The binder covers a stretch of β-strands and neighbouring loops on a bacterial glyoxalase/bleomycin resistance/extradiol dioxygenase family protein, a surface rich in methionines and histidines. None of these binders has been made or assayed, so every structure and binding effect is computed.

Target sequence: MTDNNQPVQPPVLGGPCPYLSVQGAAKASDFYVEALGAREVMRMPPDDKGRYMHIHLVINGGSLMLADVFPEHGHPWEKPAGMTLHLAVADVDAAFDKAIKAGAEVVLPPQDMFWGDRYGQFRDPFGVLWSMGAPQKKS

Starting binder: SRNVPESELIEFRMPFDLFRDTVRSRPGEVYEYKSDMMKQFPTDDGGIRLYISEEFADFLKKFQ

Predicted starting complex, target first:
Amino acid sequence: MTDNNQPVQPPVLGGPCPYLSVQGAAKASDFYVEALGAREVMRMPPDDKGRYMHIHLVINGGSLMLADVFPEHGHPWEKPAGMTLHLAVADVDAAFDKAIKAGAEVVLPPQDMFWGDRYGQFRDPFGVLWSMGAPQKKS
Amino acid sequence: SRNVPESELIEFRMPFDLFRDTVRSRPGEVYEYKSDMMKQFPTDDGGIRLYISEEFADFLKKFQ
């Protein structure tokens, strides 16, 4: 017996897909849409305190999920650590400047790196560390 | 899908982490019921209270 039935394409793009617990998931979504060019796919309804269990964004061709923290369910906030979320972008200086103007903090200013990329790092208002990179422009 | 009138929504309870894990693992299926959710509330016993359509509640029961 041959099964030719293919799985339906899931709505989640890319992988791995980060799932961030942030303080203020709705504000984080607004920031990622404005600063990083994300598009919000869906959000679950908030609870009576305005907290969201799930917000789904698409950014740079992949999915990014957000939730608020729920300390009463054993999920306290912890500052993000041990990871950097990398964005390959067309113009590092322009994209980086846009993120800073929207409220991110410079960690490493865009600069030419020894491996041939223009590269920079910033921390967003929710404590998440990001990097942006592209091949260096030649003249 | 259709708008579900508020009078057809039922109260449904499940463990908070089970609902969270269901949403995380099956977003496409959960998103089909987006118009069904009116409110959600945490409970004192580690659960979550949802006001949803009977159809969505039947879907969620599969995971309890």
């Amino acid at each position: 017996m041959t099964d030719n039935n293919q799985p339906v394409q899931p709505p989640v793009l890319g992988g791995p897909c980060p799932y961030l617990s942030v303080q203020g998931a709705a504000k984080a979504s607004d920031f990622y849409v404005e600063a990083l060019g994300a598009r919000e796919v869906m959000r679950m309804p908030p609870d009576d305190k305005g907290r969201y269990m799930h917000i789904h964004l698409v950014i740079n061709g992949g999915s990014l999920m957000l939730a608020d923290v729920f300390p009463e369910h054993g999920h306290p906030w912890e500052k993000p650590a041990g990871m950097t979320l990398h964005l390959a972008v067309a113009d590092v200086d322009a994209a980086f400047d846009k993120a800073i103007k929207a409220g991110a903090e410079v960690v490493l200013p865009p600069q030419d790196m020894f491996w041939g990329d223009r590269y920079g790092q910033f921390r967003d208002p929710f404590g998440v560390l990001w990097s942006m990179g592209a091949p260096q422009k030649k003249s | 899908s259709r708008n579900v009138p508020e009078s057809e929504l039922i109260e449904f309870r499940m463990p908070f982490d089970l609902f969270r894990d269901t949403v995380r693992s099956r977003p496409g299926e959960v998103y089909e019921y987006k118009s069904d959710m009116m409110k959600q509330f945490p409970t004192d016993d580690g659960g979550i209270r949802l006001y949803i359509s009977e159809e969505f509640a039947d879907f969620l029961k599969k995971f309890q």

The binder meets the target through two helices, a loop and its second strand. Each mutant is made from, and compared with, the working design, the best so far. Changes always refer to binder residues.

What does Val23→Ile/Arg24→Glu/Phe41→Arg do?

Prediction: The mutant is a much poorer binder. Originally, Val23 and Arg24 in the first helix rest on target His54 and Tyr19, and Phe41 in the strand on target Asp48. The mutant cannot be placed reliably, so no single change can be blamed.

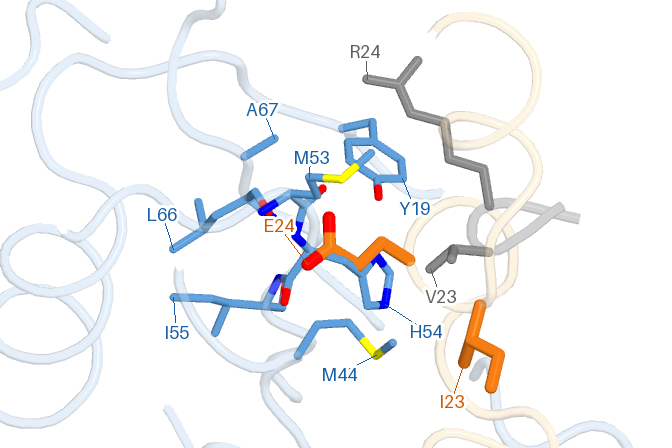
Val23→Ile/Arg24→Glu overlaid on the earlier pose near target Tyr19 and His54, with old side chains gray, new ones orange and target residues blue. The close-ups each come from a single predicted structure, whose polar contacts are dashed; the discussion ignores those that don't recur across predictions.

How does Lys34→Gly, in the loop, fare?

Prediction: It is tolerated, scarcely altering the outcome. Lysine lies against target Met42, while glycine only grazes target Pro45, and binder Tyr31 loses hold of target His54. The lysine apparently contributes little, but the working design keeps it.

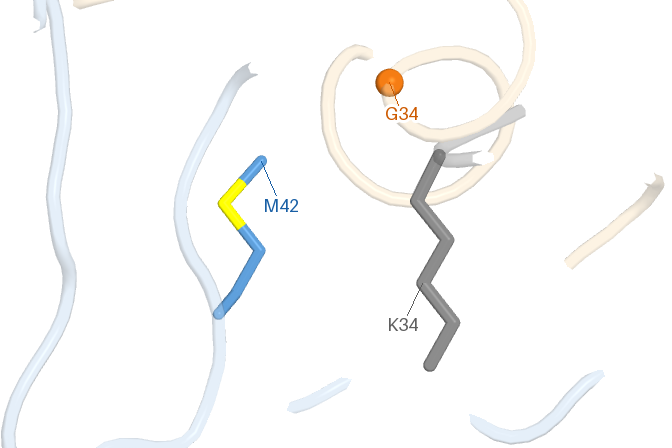
Lys34→Gly beside target Met42.

What follows from Gln40→Trp in the strand?

Prediction: This is a better binder and becomes the working design. Glutamine leans only on target Asp47. Tryptophan spreads over target Pro45, Pro46, Asp47, Met53 and Phe70 and hydrogen-bonds to the Pro45 backbone. Burying its broad ring probably outweighs the loss of binder Arg20's hydrogen bond to target His75.

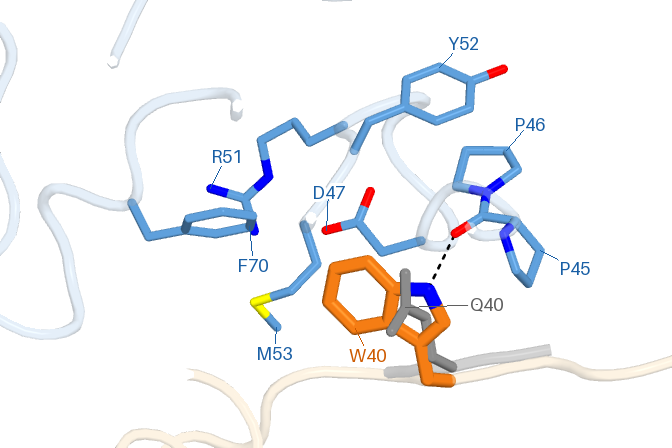
Gln40→Trp among target Pro45, Pro46, Asp47, Met53 and Phe70.

What about Phe16→Leu/Lys34→Arg/Phe41→Met?

Prediction: The combination is severely damaging. Beforehand, Phe16 in the first helix nestles among target Met53, Phe70 and His73, Lys34 lies along target residues 42–44, and Phe41 meets target Asp48. No dependable pose remains to reveal the cause.

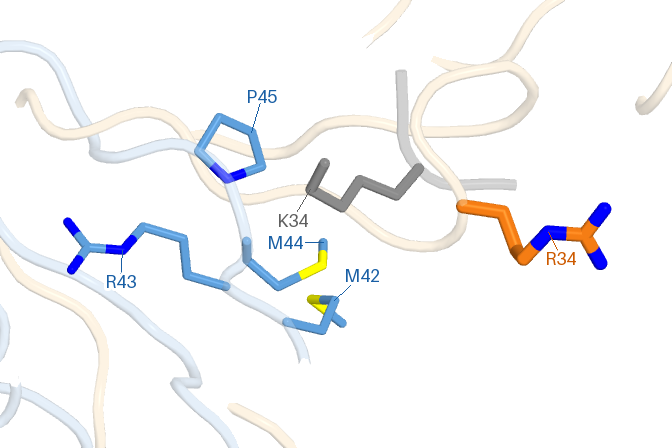
Lys34→Arg overlaid on the earlier pose near target Met42, Arg43 and Met44.

How does Arg24→Asn/Pro27→Gly/Tyr31→Phe compare?

Prediction: A far poorer binder results, its placement uncertain. Arg24 had covered target Tyr19, and Pro27 in the second helix had brushed target His54. Phenylalanine lacks the hydroxyl that lets Tyr31 hydrogen-bond to target His54 and His56, a plausible but unisolated cost.

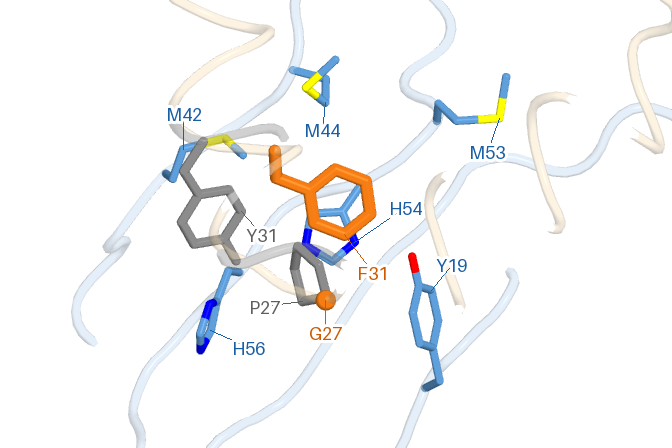
Tyr31→Phe/Pro27→Gly overlaid on the earlier pose near target Met42, His54 and His56.

What comes of Asp17→Asn/Gly28→Leu/Tyr31→Glu?

Prediction: The set is strongly advantageous and is carried forward. In the first helix, Asn17 keeps aspartate's hydrogen bond to target His75 and adds one to the target His73 backbone. In the second, Leu28 reaches target Pro10, Pro11 and Val12, where glycine had no lasting contact. Glu31 preserves tyrosine's packing on target Met42 and its bonds to target His54 and His56. Binder Arg20 also regains its bond to target His75. Both added nonpolar burial and polar pairing may help, but their shares are unknown.

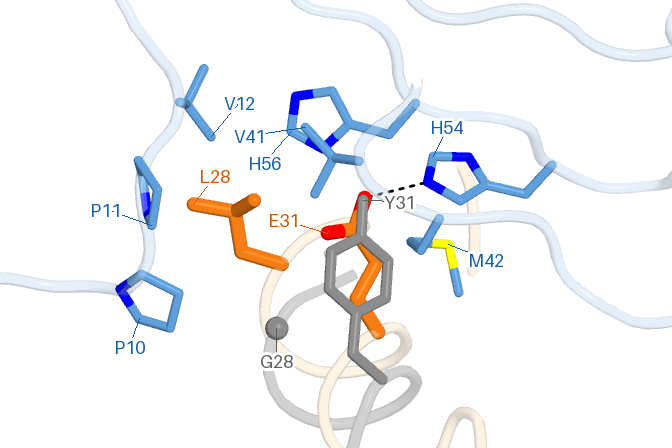
Tyr31→Glu/Gly28→Leu with target Pro10, Pro11, Val12, His54 and His56.

What is the effect of Pro27→Leu?

Prediction: It makes a poorer binder. Proline now sits on target Met65, and leucine exchanges that contact for target Val12 and His54. Proline's compact, rigid ring may suit this spot better.

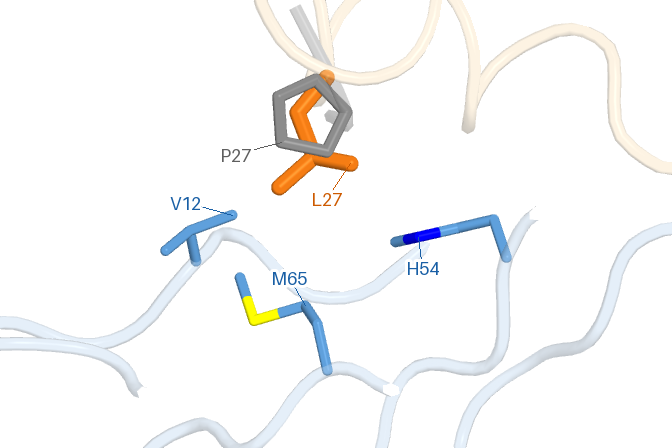
Pro27→Leu near target Val12, His54 and Met65.

What happens with Phe16→Trp?

Prediction: The change is highly damaging. Tryptophan touches the same target residues, Met53, Phe70 and His73, while binder Val23 parts from target Met53. The contacts hardly explain so large a drop, though the bigger ring may fit awkwardly.

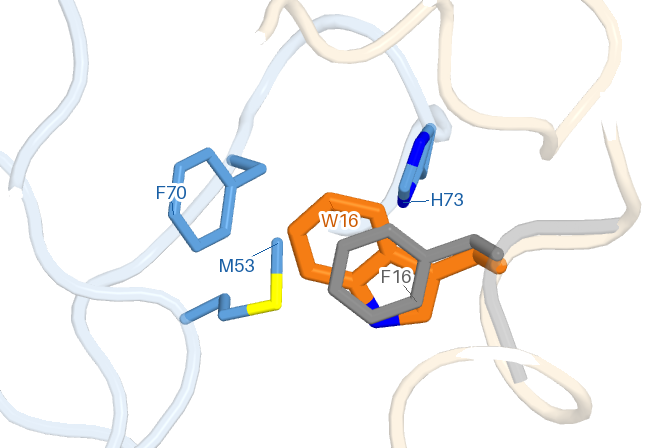
Phe16→Trp against target Met53, Phe70 and His73, with the old binder overlaid on the new pose.

Where does Phe19→Ser/Lys39→Leu lead?

Prediction: It gives a much poorer binder, with no trustworthy pose. Phe19 in the first helix bridges target Met44 and Met53, whereas Lys39 in the strand only skims target Pro45. Removing the ring from those methionines is the likelier cause, though neither change is tried alone.

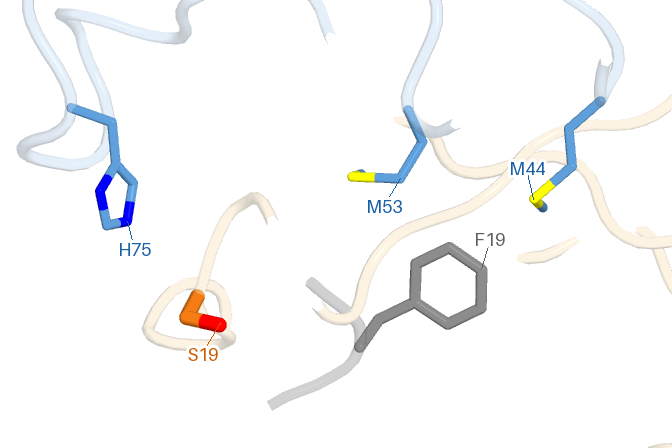
Phe19→Ser overlaid on the earlier pose near target Met44 and Met53.

How does Arg20→Ser/Lys34→Phe/Met37→Gly turn out?

Prediction: Together they are damaging. Phe34 extends lysine's contact with target Met42 to Met44 and His54. However, Ser20 keeps only target Met53, both Arg20's and Asn17's bonds to target His75 disappear, and Gly37 gives up the loop methionine's packing on target Met44 and Pro45. These losses may mask any gain at position 34.

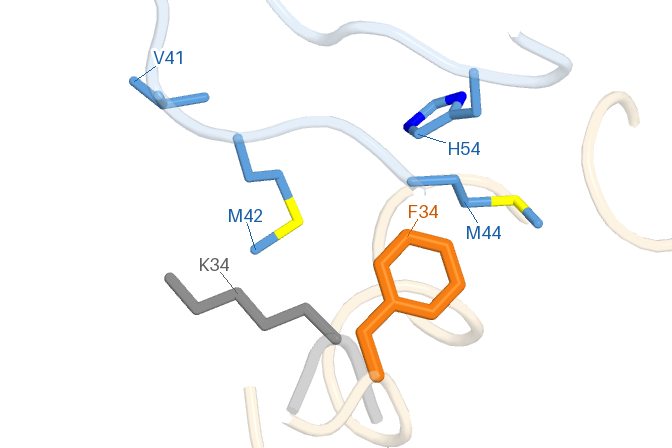
Lys34→Phe near target Met42, Met44 and His54.

What does the loop pair Lys34→Ile/Ser35→Val do?

Prediction: The pair is advantageous and joins the working design. Ile34 contacts target Met42 and Met44, where lysine reached only the first. Val35 lightly touches target Pro45, while serine had no stable partner. Binder Trp40 trades packing on target Pro45 for Met44 and Tyr52. Nonpolar side chains plausibly suit this methionine patch, although the credit cannot be divided.

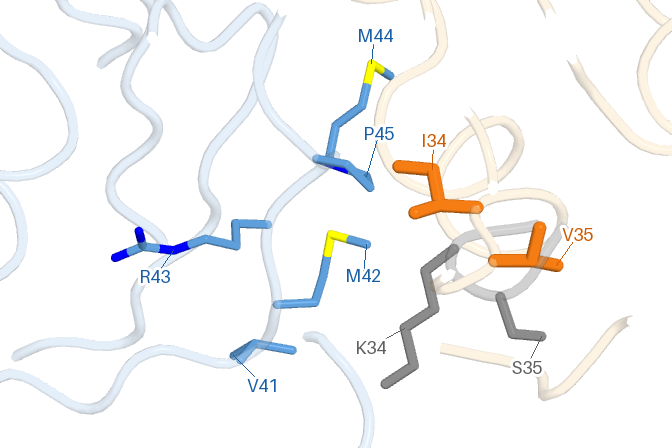
Lys34→Ile/Ser35→Val beside target Met42, Met44 and Pro45.

What of Val30→Ser/Glu31→Thr in the second helix?

Prediction: This binder is far poorer. Position 30 swaps a faint contact with target Met44 for one with His54. Thr31 retains both histidine hydrogen bonds but stops packing on target His54, and binder Pro42 leaves target Asp47 and His73. Those bonds alone evidently do not suffice, and both new residues may weaken the helix.

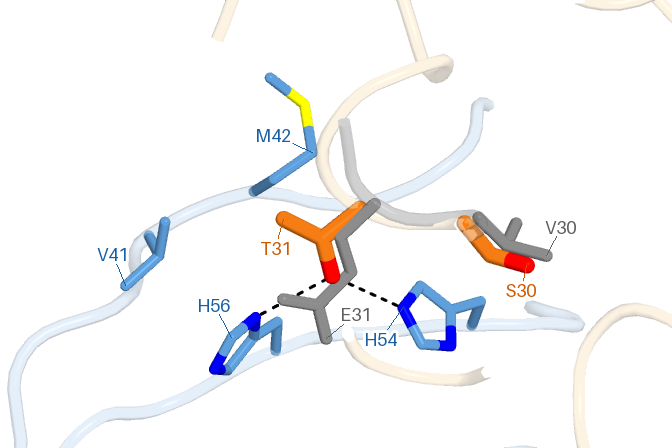
Glu31→Thr/Val30→Ser near target Met42, His54 and His56, with the old binder overlaid on the new pose.

How does Phe16→Leu fare by itself?

Prediction: It is very damaging. Leucine keeps target Met53 and His73 but misses Phe70, and hydrogen bonds vanish from binder Asn17 to the target His73 backbone and from binder Arg20 to target His75. Since tryptophan also does badly, the site seems to need phenylalanine's particular size and shape.

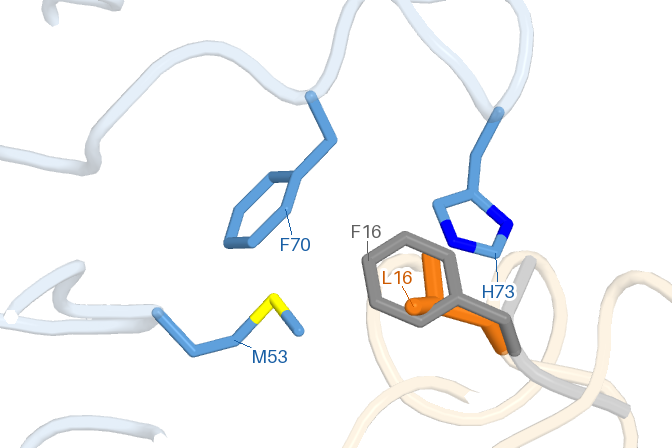
Phe16→Leu among target Met53, Phe70 and His73.

And Phe16→Leu/Arg24→His/Phe41→Glu?

Prediction: Again the binder is much poorer. Leu16 misses target Phe70 as before. His24 stays on target Tyr19 but replaces arginine's bond to target Ser21 with one to the Met53 backbone. Glu41 loses phenylalanine's contact with target Asp48, possibly through charge repulsion. Leu16 alone could account for the drop.

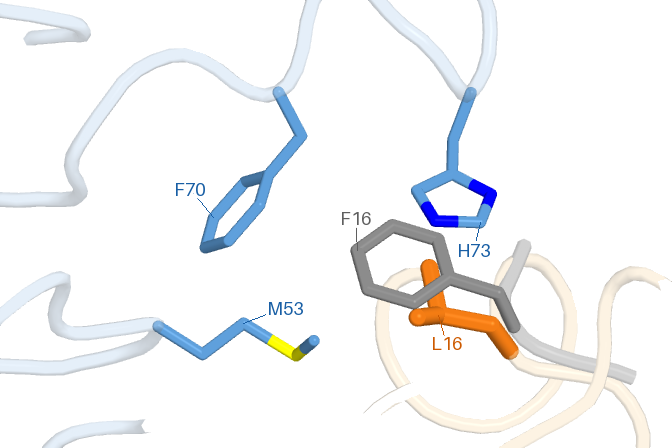
Phe16→Leu, in the triple mutant, near target Met53, Phe70 and His73.

What results from Arg20→Lys/Pro27→Asp?

Prediction: Heavy damage follows. Lys20 keeps the charge and the contact with target Met53 but loses target His75, perhaps for want of arginine's flat guanidinium group. Asp27 abandons target Met65, a poor partner for a carboxylate. Either loss could matter.

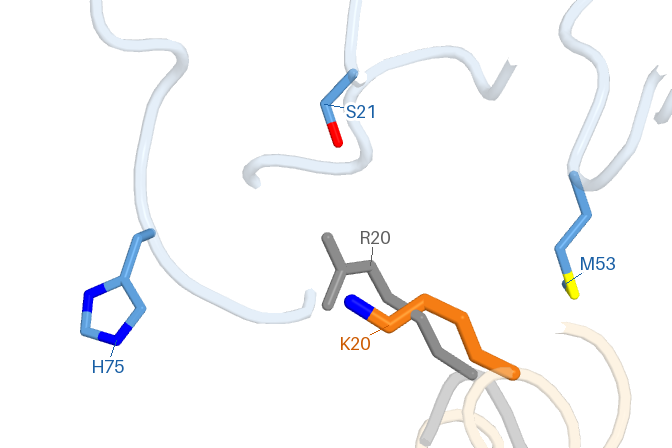
Arg20→Lys near target Met53 and His75.

How does Arg24→Tyr/Trp40→Asp perform?

Prediction: The mutant is a far poorer binder, and its pose shifts. Tyr24 contacts target Tyr19 and Ala67 but forfeits the bond to Ser21. Asp40 forms a salt bridge with target Arg51, yet surrenders most of tryptophan's packing and sits near the like-charged target Asp47 and Glu72, probably a bad exchange.

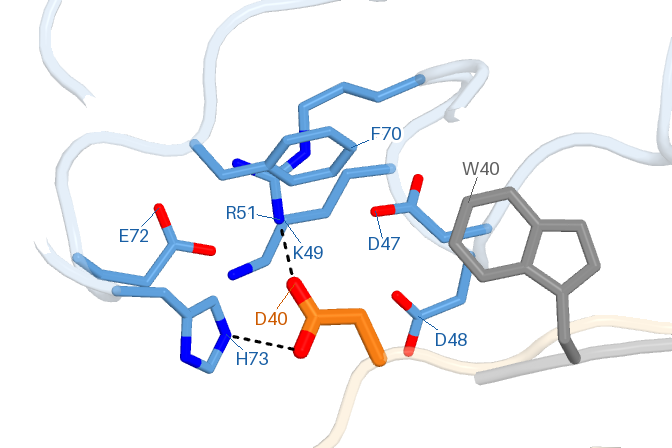
Trp40→Asp near target Asp47, Arg51 and Glu72, with the old binder overlaid on the new pose.

The best design carries Asp17→Asn/Gly28→Leu/Tyr31→Glu/Lys34→Ile/Ser35→Val/Gln40→Trp. It is a far better predicted binder than the start, with a confidently modelled interface.

Final binder: SRNVPESELIEFRMPFNLFRDTVRSRPLEVEEYIVDMMKWFPTDDGGIRLYISEEFADFLKKFQ

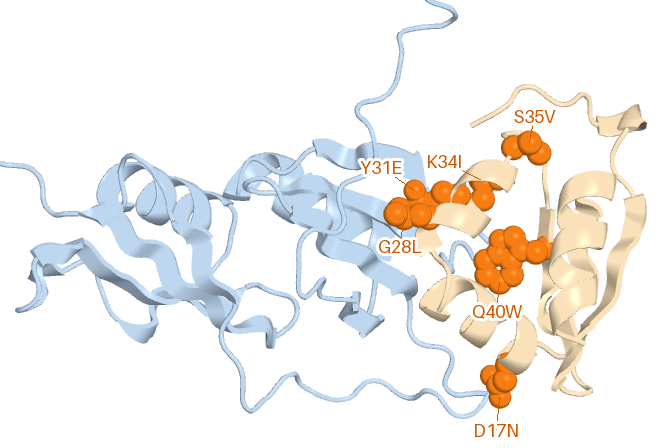
The final complex, with the target pale blue, the binder pale orange and side chains that differ from the start as orange spheres.

The predictions favor two aromatic anchors around target Met53 and Phe70: phenylalanine at binder position 16 and tryptophan at 40. They also favor proline at 27 against target Met65. With less certainty, because the changes came in groups, they favor nonpolar binder side chains at 19 and 34 on the target's methionines and at 28 on its N-terminal loop. The same caution applies to the polar contacts: binder Asn17 and Arg20 at target His75, Arg24 at target Tyr19 and Ser21, and Glu31 at target His54 and His56. They argue against resizing binder Phe16, stripping away these nonpolar or histidine contacts, and placing acidic residues beside the target's Asp47–Asp48 loop.